The target is transcription antitermination protein NusB from a Gammaproteobacteria bacterium.

Target sequence (residues written without a prefix): MSLKPSHRRKARHYAVQAIYQWQMSGNELADIENQFIETINPKKVEVPFFLELLRGTLTQLNELDETIKPHVDREVDLIDPVERAILRLSVFELSQRHDIPYKVVINEALELAKIFGAEEGHKYVNGVLDKVAKQLRPLEIRT

Starting antibody Fv (heavy chain H: and light chain L:, each numbered sequentially): VH: QITLKESGPTLVKPTQTLTLTCTVSGFSLTKYGVHWIRQPPGKALEWLGVILSNGNKQYNAAFMSRLTITKDNSKNQVVLTMNNMDPVDTATYYCARLSSKILQLVYWGQGTLVTVSS VL: DIQMTQSPSSLSASVGDRVTITCKASQDIVLFLAWYQQKPGKAPKLLIYDVDRRFTGVPDRFSGSGYGTDFTFTISSLQPEDIATYFCQQNILLRYTFGQGTKLEIK

Computed backbone of the complex, before any changes:
């Protein structure tokens, strides 16, 4: 079992929580950001990565949703809010963080789905991200 | 100063509907959600639900069939309605709000004890 | 639904003692755990959030540790004013579950 998850993994945990809060409340990004910055322990969490994930996901939401849309059976806004938050976050990473291998992005997304999501949600997330990764990372995927 | 205060009946008969009002001061209901939590005597706190700043609601699944939370932003009031009360619903009922700085319930009302008995 | 189980349910200790209370979650809650103090007839007061962060004004003798499913709350040197019930709380996705509490008494 993992005894000390990475500072980046913790940043992803907070990012999902913040994106979910935004989706549910409609509060301003700046207000949500300020609240999370005060909560996060900067000695244990990579705060710059958290901010990149949160800001990047919510400021590019339309582009991310258009990337997800061909690979799902409904409008993105009708996807379960937890799975939606994870998909939006993970597609941001796949599209903007090529220094992170796509298998790492997908593995982290499955971990998030197991912690935050309902039973079976990780299978749904995996299926969608496998398809998105083929679209966004074709050279990295050598099959 | 941020305050929340619960008001309503202290005694309810079984099967009746409980209605509690949380009156808030020092903040806007359009900016912050309000949570309801209860505590049966000598037992754990139970989160009941929240009405968020935009009016969206989330309820604890154990209570959602008989629980309704509404608000009136202009009156600074949040209303809890719980149908079909039973003696096991005897508890102190609190309304609470998150801190503006951290993701924790920091502002609590004083609570109101509601006894459900014949 | 995430269950929070505390141990012990009650505890008696002397002033100056180190007190340890544990909290176990029924599933991985990472670090989304808080500790509250509640005195009779009063609303809960936040002590520790996100496992180990002390809330403003909370004395240094209060601390927390843990990750995942197993969490510990410690009072390093018990004071007379620390008589209260202490409980943990998880806050994944703005949905809260509370431990049943640990009643702390002074011998």
């Amino acid at each position: 079992m993992s005894l000390k998850p990475s500072h980046r993994r913790k940043a992803r945990h907070y990012a999902v929580q913040a994106i979910y809060q935004w989706q549910m409340s409609g509060n301003e990004l700046a207000d949500i950001e300020n609240q999370f910055i005060e909560t996060i322990n900067p000695k244990k969490v990579e705060v710059p990565f958290f901010l990149e994930l949160l800001r990047g996901t919510l400021t590019q939401l339309n582009e991310l949703d258009e990337t997800i849309k061909p690979h799902v059976d409904r409008e993105v806004d009708l996807i379960d809010p937890v799975e939606r938050a994870i998909l939006r976050l993970s597609v941001f990473e796949l599209s903007q963080r090529h220094d992170i291998p796509y298998k790492v992005v997908i593995n982290e997304a499955l971990e998030l789905a197991k912690i935050f999501g309902a039973e079976e949600g990780h299978k749904y997330v995996n299926g969608v991200l496998d398809k998105v990764a083929k679209q966004l990372r074709p050279l990295e995927i050598r099959t | 100063q941020i305050t929340l205060k619960e008001s309503g009946p202290t005694l309810v008969k079984p099967t009746q509907t409980l209605t509690l009002t949380c009156t808030v001061s020092g903040f806007s209901l359009t900016k912050y959600g309000v949570h309801w939590i209860r505590q049966p005597p000598g037992k754990a706190l139970e989160w009941l639900g929240v009405i968020l700043s935009n009016g969206n609601k989330q309820y604890n699944a154990a209570f959602m069939s008989r629980l309704t939370i509404t608000k009136d932003n202009s009156k600074n009031q949040v209303v809890l309605t719980m149908n079909n009360m039973d003696p096991v619903d005897t508890a102190t009922y609190y309304c609470a709000r998150l801190s503006s700085k951290i993701l924790q319930l920091v502002y609590w009302g004083q609570g109101t004890l509601v006894t459900v008995s014949s | 639904d995430i269950q929070m189980t505390q141990s012990p349910s009650s505890l008696s200790a002397s002033v100056g003692d180190r007190v340890t209370i544990t909290c176990k979650a029924s599933q991985d809650i990472v670090l989304f755990l808080a500790w509250y103090q509640q005195k009779p007839g009063k609303a809960p007061k936040l002590l520790i959030y996100d496992v180990d962060r002390r809330f403003t004004g909370v004395p240094d003798r209060f601390s927390g540790s843990g990750y995942g499913t197993d969490f510990t709350f410690t009072i390093s040197s018990l004071q007379p004013e620390d008589i209260a019930t202490y409980f943990c709380q998880q806050n994944i996705l703005l949905r809260y579950t509370f431990g049943q509490g640990t009643k702390l008494e002074i011998k």

Every structure and effect here is computed rather than measured, with outcomes reflecting how favorably a predicted interface is rated.

What happens with H:Q58->L/H:I102->V/L:F32->M? The combination is predicted to be neutral, and the starting design remains the incumbent, the best design so far. H:L58 gives up the glutamine's hydrogen bond to Y20 and only grazes Y20 and M24. H:V102 keeps the backbone hydrogen bond to Q35 but leaves E38, while L:M32 retains Y14 and Q17 and loses H13 and F116. Elsewhere, some contacts disappear, but H:L103 gains packing against T39 and L:L93 against Q17, which may compensate.

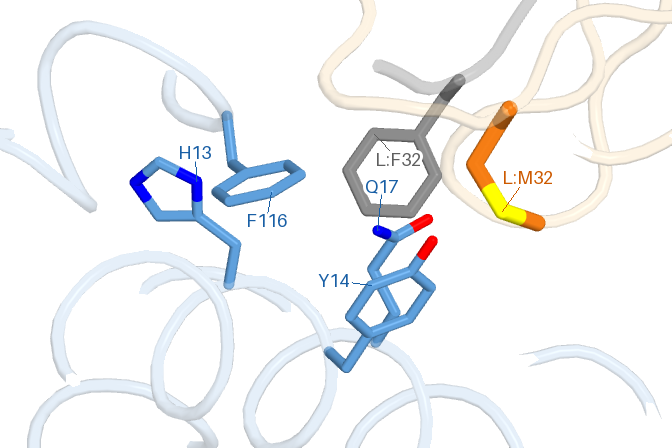
L:F32->M, with the old side chain in gray, the new one in orange and target residues H13, Y14, Q17 and F116 in blue. Each close-up shows one of several predicted models, with close polar atoms joined by dashes; the text counts only contacts that most of the models share.

How does H:L52->I fare? Predicted affinity decreases sharply. The leucine in CDR-H2 rests against M24, whereas the isoleucine variant cannot be placed reliably on the target. The two side chains have the same size and are both hydrophobic, so shape is the likely cause: isoleucine branches closer to the backbone.

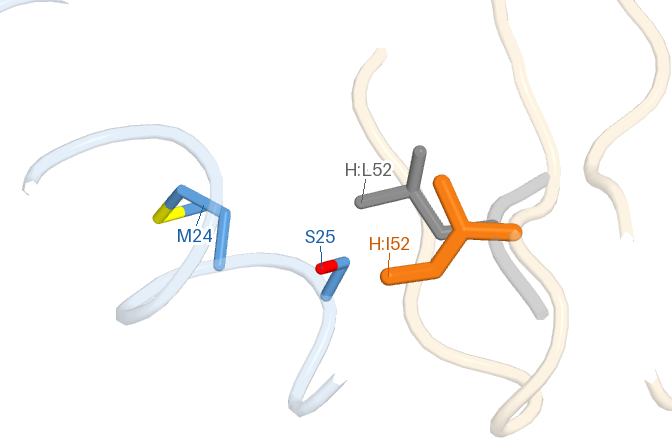
H:L52->I, overlaid on the incumbent's pose, beside M24 and S25.

What is the effect of L:L31->W/L:D50->Q/L:R53->V? This variant ranks far worse. In the incumbent, L:L31 lies against K10 and Y14, L:D50 hydrogen-bonds to Y14, and L:R53 bonds to the backbone of T39 and I40 while touching N41. No dependable complex is predicted after the change. Added bulk and lost polar contacts could both contribute, but their effects cannot be separated.

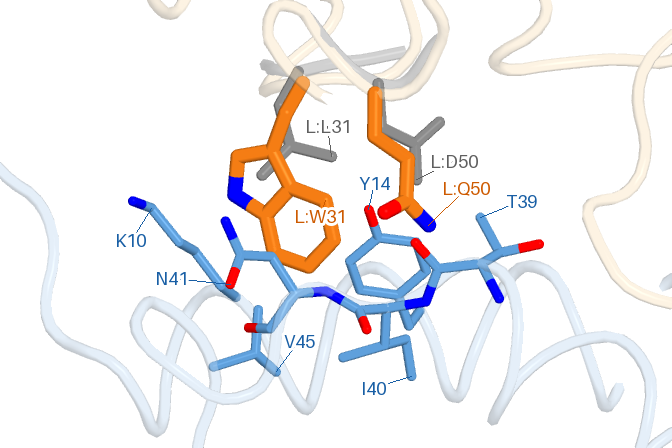
L:L31->W/L:D50->Q, overlaid on the incumbent's pose, near K10, Y14, T39, I40 and N41.

Where does L:F32->Y/L:Y49->H/L:R53->T rank? It ranks far below the incumbent. L:F32 normally sits among H13, Y14, Q17 and F116, framework residue L:Y49 touches T39, and L:R53 reaches the backbone of T39 and I40. The variant's placement is uncertain. The new hydroxyl at L:32 may fit poorly, and threonine lacks arginine's reach, though no single mutation can be blamed.

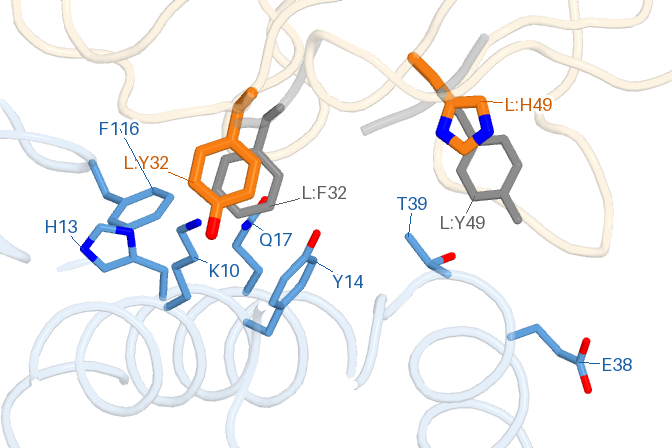
L:F32->Y/L:Y49->H with H13, Y14, Q17, T39 and F116.

What does L:L93->W do? It is predicted to be severely damaging. This CDR-L3 leucine nestles against Y20, V82 and F116, and its backbone hydrogen-bonds to Q17. With tryptophan, the prediction gives no trustworthy binding arrangement. The indole is probably too bulky to sit comfortably in this hydrophobic patch.

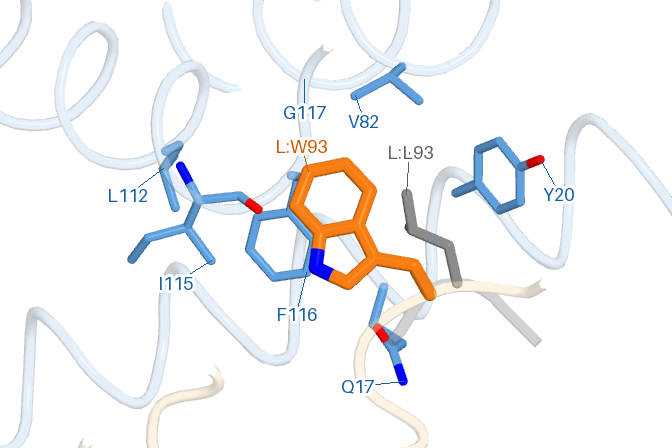
L:L93->W, overlaid on the incumbent's pose, among Q17, Y20, V82 and F116.

How does the design respond to H:N56->I? Its predicted affinity falls steeply. The asparagine in CDR-H2 hydrogen-bonds to the backbone of M24, and the variant has no well-defined position on the target. An isoleucine side chain cannot make that bond, which suggests that a polar partner matters more here than extra hydrophobic surface.

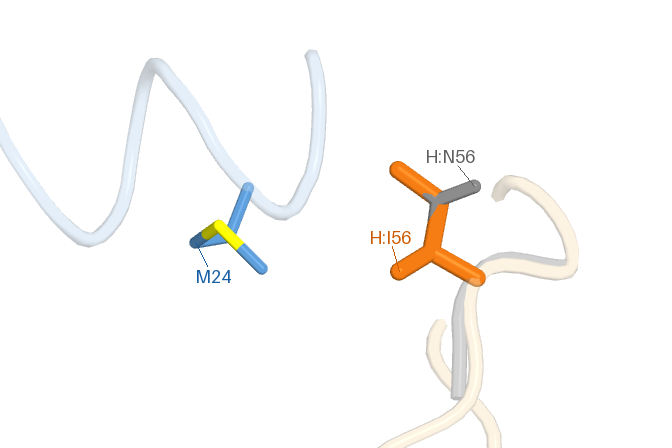
H:N56->I, overlaid on the incumbent's pose, next to M24.

What follows from L:L93->K? The mutation is predicted to be strongly deleterious. Lysine puts a charge where leucine meets Y20, V82 and F116, and the resulting complex is too uncertain for its contacts to be read. A plausible reason is the cost of burying an amino group among largely nonpolar side chains.

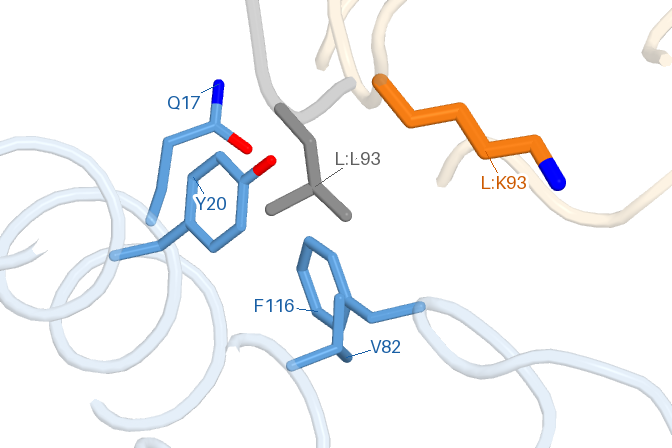
L:L93->K, overlaid on the incumbent's pose, with Q17, Y20, V82 and F116.

What is predicted for L:D52->I? A large decrease in predicted affinity. The CDR-L2 aspartate forms a salt bridge with K44, in a loop of the target. Isoleucine has no charge to pair with that lysine, and the variant does not settle into a credible complex. The lost charge pair is the simplest explanation.

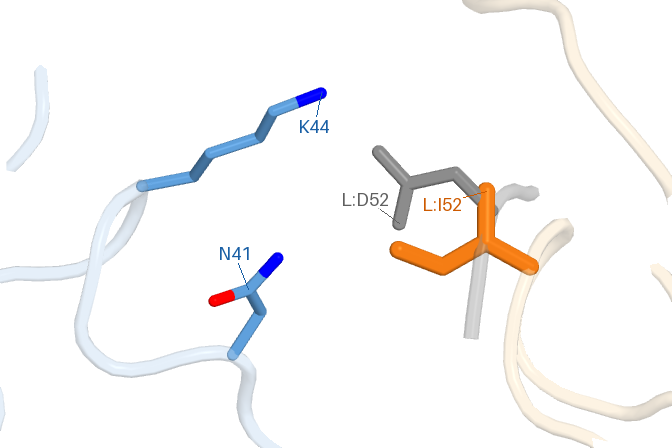
L:D52->I near N41 and K44.

How does H:K31->E/L:R53->A compare with the incumbent? It ranks worse. Position H:31 only brushes N27, whether it holds lysine or glutamate. L:A53 has no consistent contact with the target, so the arginine's bonds to the T39 and I40 backbone and its packing against N41 are gone. H:Q58 also leaves M24, while L:L93 gains packing against Q17. Losing the arginine seems the likelier cause, although this variant does not isolate it.

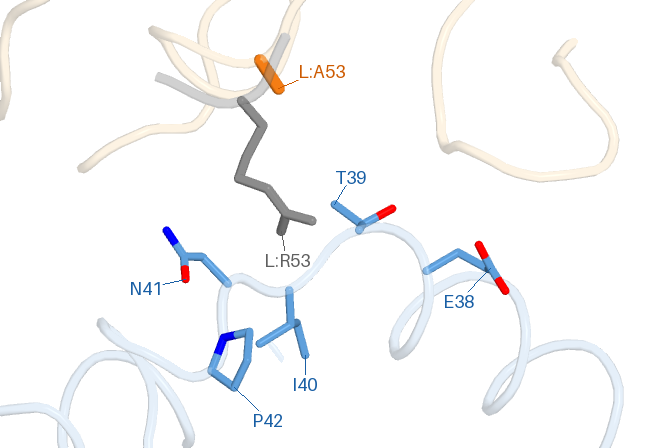
L:R53->A beside T39, I40 and N41.

What comes of H:I102->L/L:D50->L/L:L93->F? Together they are predicted to be very harmful. They alter the residue lying against E38, remove the carboxylate that bonds to Y14, and put a rigid ring in place of the leucine beside Y20, V82 and F116. No reliable structure of the complex emerges. Either light-chain mutation could plausibly upset the fit, but the share of each change is unknown.

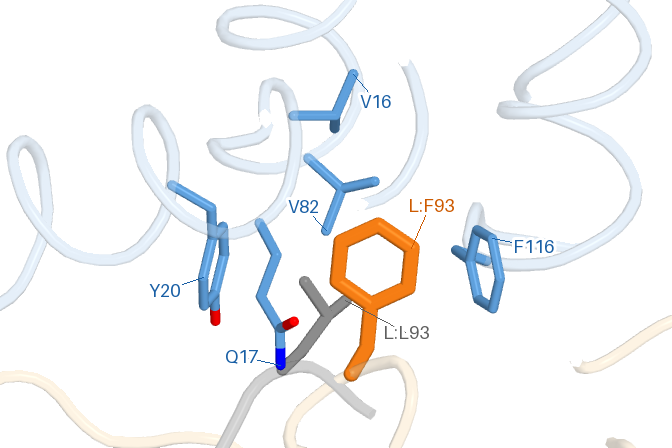
L:L93->F among V16, Q17, Y20, V82 and F116.

Where does L:L93->V stand? It ranks much worse than the incumbent, and its position on the target is left in doubt. Valine is hydrophobic like leucine, but it is shorter and branches next to the backbone. It probably cannot span Y20, V82 and F116 as leucine does, which suggests that this patch selects for shape as well as hydrophobicity.

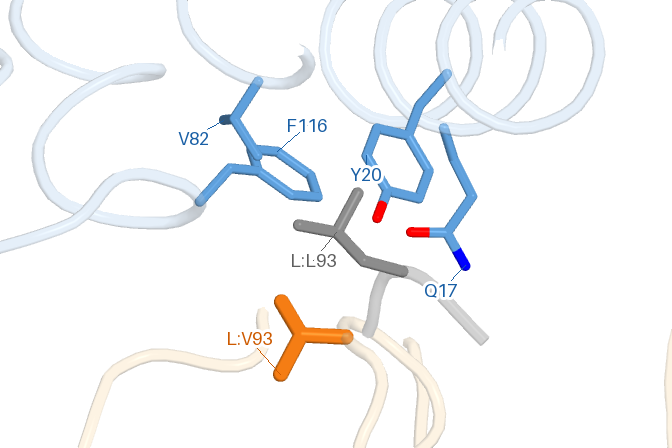
L:L93->V, overlaid on the incumbent's pose, beside Q17, Y20, V82 and F116.

What does L:Y49->S do? Predicted affinity increases, and this variant becomes the incumbent. The framework tyrosine leans on T39, while the serine makes no lasting contact with the target, so the contacts do not explain the gain. One possibility is that a smaller side chain leaves the neighboring loops more room.

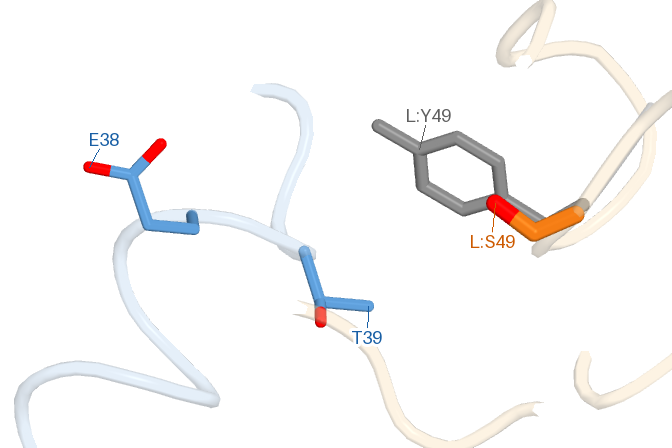
L:Y49->S next to E38 and T39.

How does H:I102->V/H:L103->V fare? The pair is predicted to be beneficial and joins L:S49 in a new incumbent. In the previous incumbent, H:I102 makes a backbone hydrogen bond to Q35, whereas H:V102 rests against T39 instead. H:V103 keeps the leucine's packing against Q35 and F36. Shorter side chains may let CDR-H3 sit more easily against this helix, though neither mutation is tested alone.

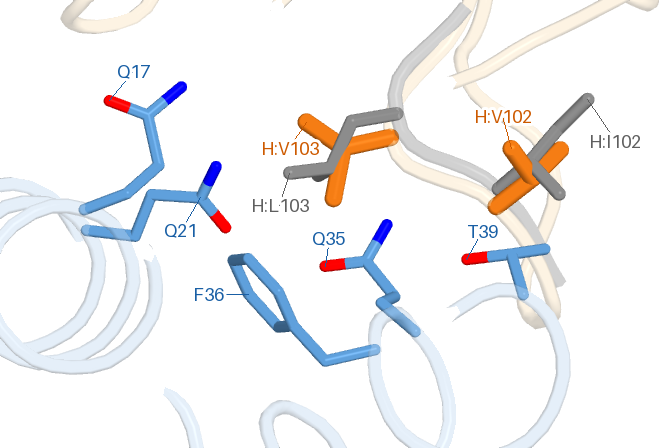
H:I102->V/H:L103->V with Q35, F36 and T39.

What happens with H:K31->L/H:K101->H/L:F32->Y? The combination is predicted to be highly damaging and yields no convincing complex. Both lysines are peripheral in the incumbent: H:K31 just reaches N27, and H:K101 skims N34, Q35, E38 and T39. L:F32, by contrast, is set firmly among H13, Y14, Q17 and F116. That makes the added hydroxyl the natural suspect, and both variants carrying L:Y32 rank far worse, but each has other mutations too.

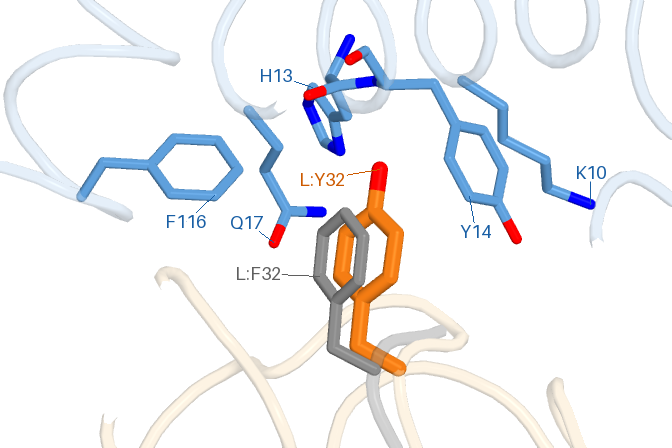
L:F32->Y among K10, H13, Y14, Q17 and F116.

What is the effect of H:L52->W/H:V102->I/L:L94->F? This variant ranks better, and all three mutations pass into the incumbent. H:W52 covers M24 and S25, as the leucine does in the previous incumbent, but with a broad, flat ring. The restored H:I102 trades packing on T39 for its backbone bond to Q35 and its contact with E38. L:F94 touches both Y20 and Q21, where the leucine it replaces touches only Y20. In addition, H:V103 gains a backbone hydrogen bond to T39, and L:L31 reaches K44. Wider aromatic coverage of the helix from Y20 to S25 may account for the gain, but the credit cannot be divided.

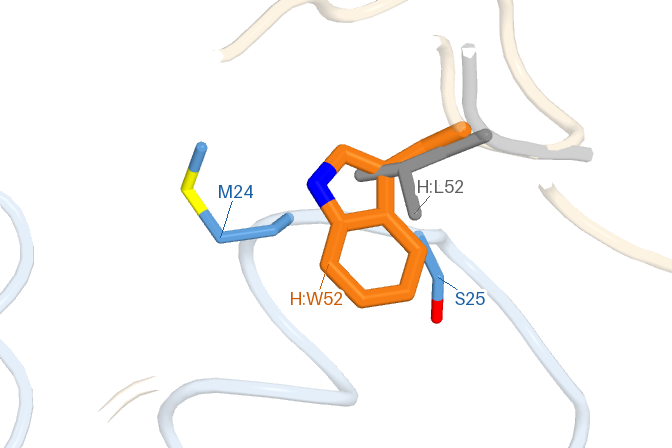
H:L52->W beside M24 and S25.

How does L:D28->L/L:L31->I/L:L93->W compare? It ranks far worse. Position L:28 stays against I115, while L:I31 keeps Y14 but loses K10 and K44. L:W93 contacts V16 and Q17 as well as Y20, V82 and F116, and hydrogen-bonds to the backbone of F116. It loses its backbone bond to Q17, and L:I92 gains one. Farther away, H:I102 leaves E38, CDR-H3 packs against T39 in place of L:D50, and L:D52 loses a hydrogen bond to N41. These shifts may mean that the indole fits only by disturbing the rest of the interface, in keeping with its poor showing as a single mutation. More contacts at one residue need not make a better design.

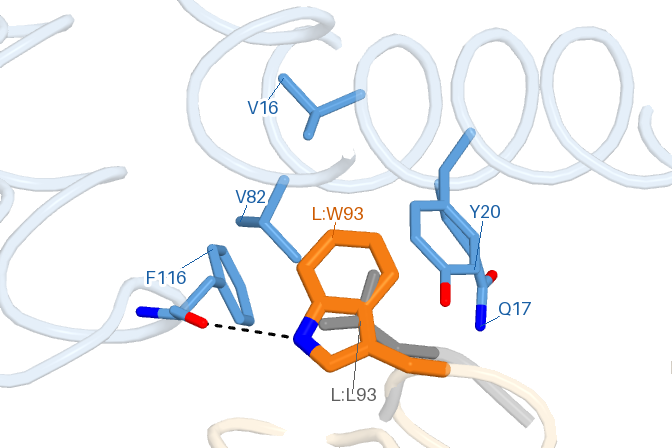
L:L93->W with V16, Q17, Y20, V82 and F116.

The best design overall carries H:L52->W/H:L103->V/L:Y49->S/L:L94->F, with H:102 back at its original isoleucine. It ranks far better than the start, and its interface is predicted with confidence.

Final sequence: VH: QITLKESGPTLVKPTQTLTLTCTVSGFSLTKYGVHWIRQPPGKALEWLGVIWSNGNKQYNAAFMSRLTITKDNSKNQVVLTMNNMDPVDTATYYCARLSSKIVQLVYWGQGTLVTVSS VL: DIQMTQSPSSLSASVGDRVTITCKASQDIVLFLAWYQQKPGKAPKLLISDVDRRFTGVPDRFSGSGYGTDFTFTISSLQPEDIATYFCQQNILFRYTFGQGTKLEIK

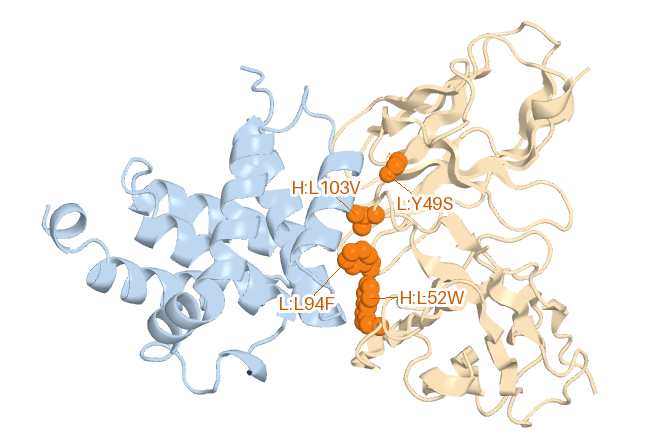
The whole final complex, with the target in pale blue, the binder in pale orange and the side chains that differ from the start as orange spheres.

What does this target want from a binder? The predictions favor closely fitted hydrophobic side chains against its helices. The clearest case is leucine at L:93, facing Y20, V82 and F116, where tryptophan, lysine and valine are each predicted to be very harmful. Nearby, phenylalanine at L:32 meets H13, Y14, Q17 and F116; methionine is tolerated there in one combination, while tyrosine is suspect. The top-ranked design also places aromatic rings at H:52 and L:94 along the stretch from Y20 to S25, isoleucine and valine at H:102 and H:103 along Q35 to T39, and a small serine at L:49.

Around that packing, the predictions favor keeping polar partners: asparagine at H:56 for the M24 backbone and aspartate at L:52 for K44. Aspartate at L:50, facing Y14, and arginine at L:53, near N41, also look worth keeping, though that evidence comes only from combined mutations. The predictions argue against making these polar residues hydrophobic, putting a charged, bulkier or shorter side chain at L:93, or assuming that isoleucine can stand in for leucine at H:52.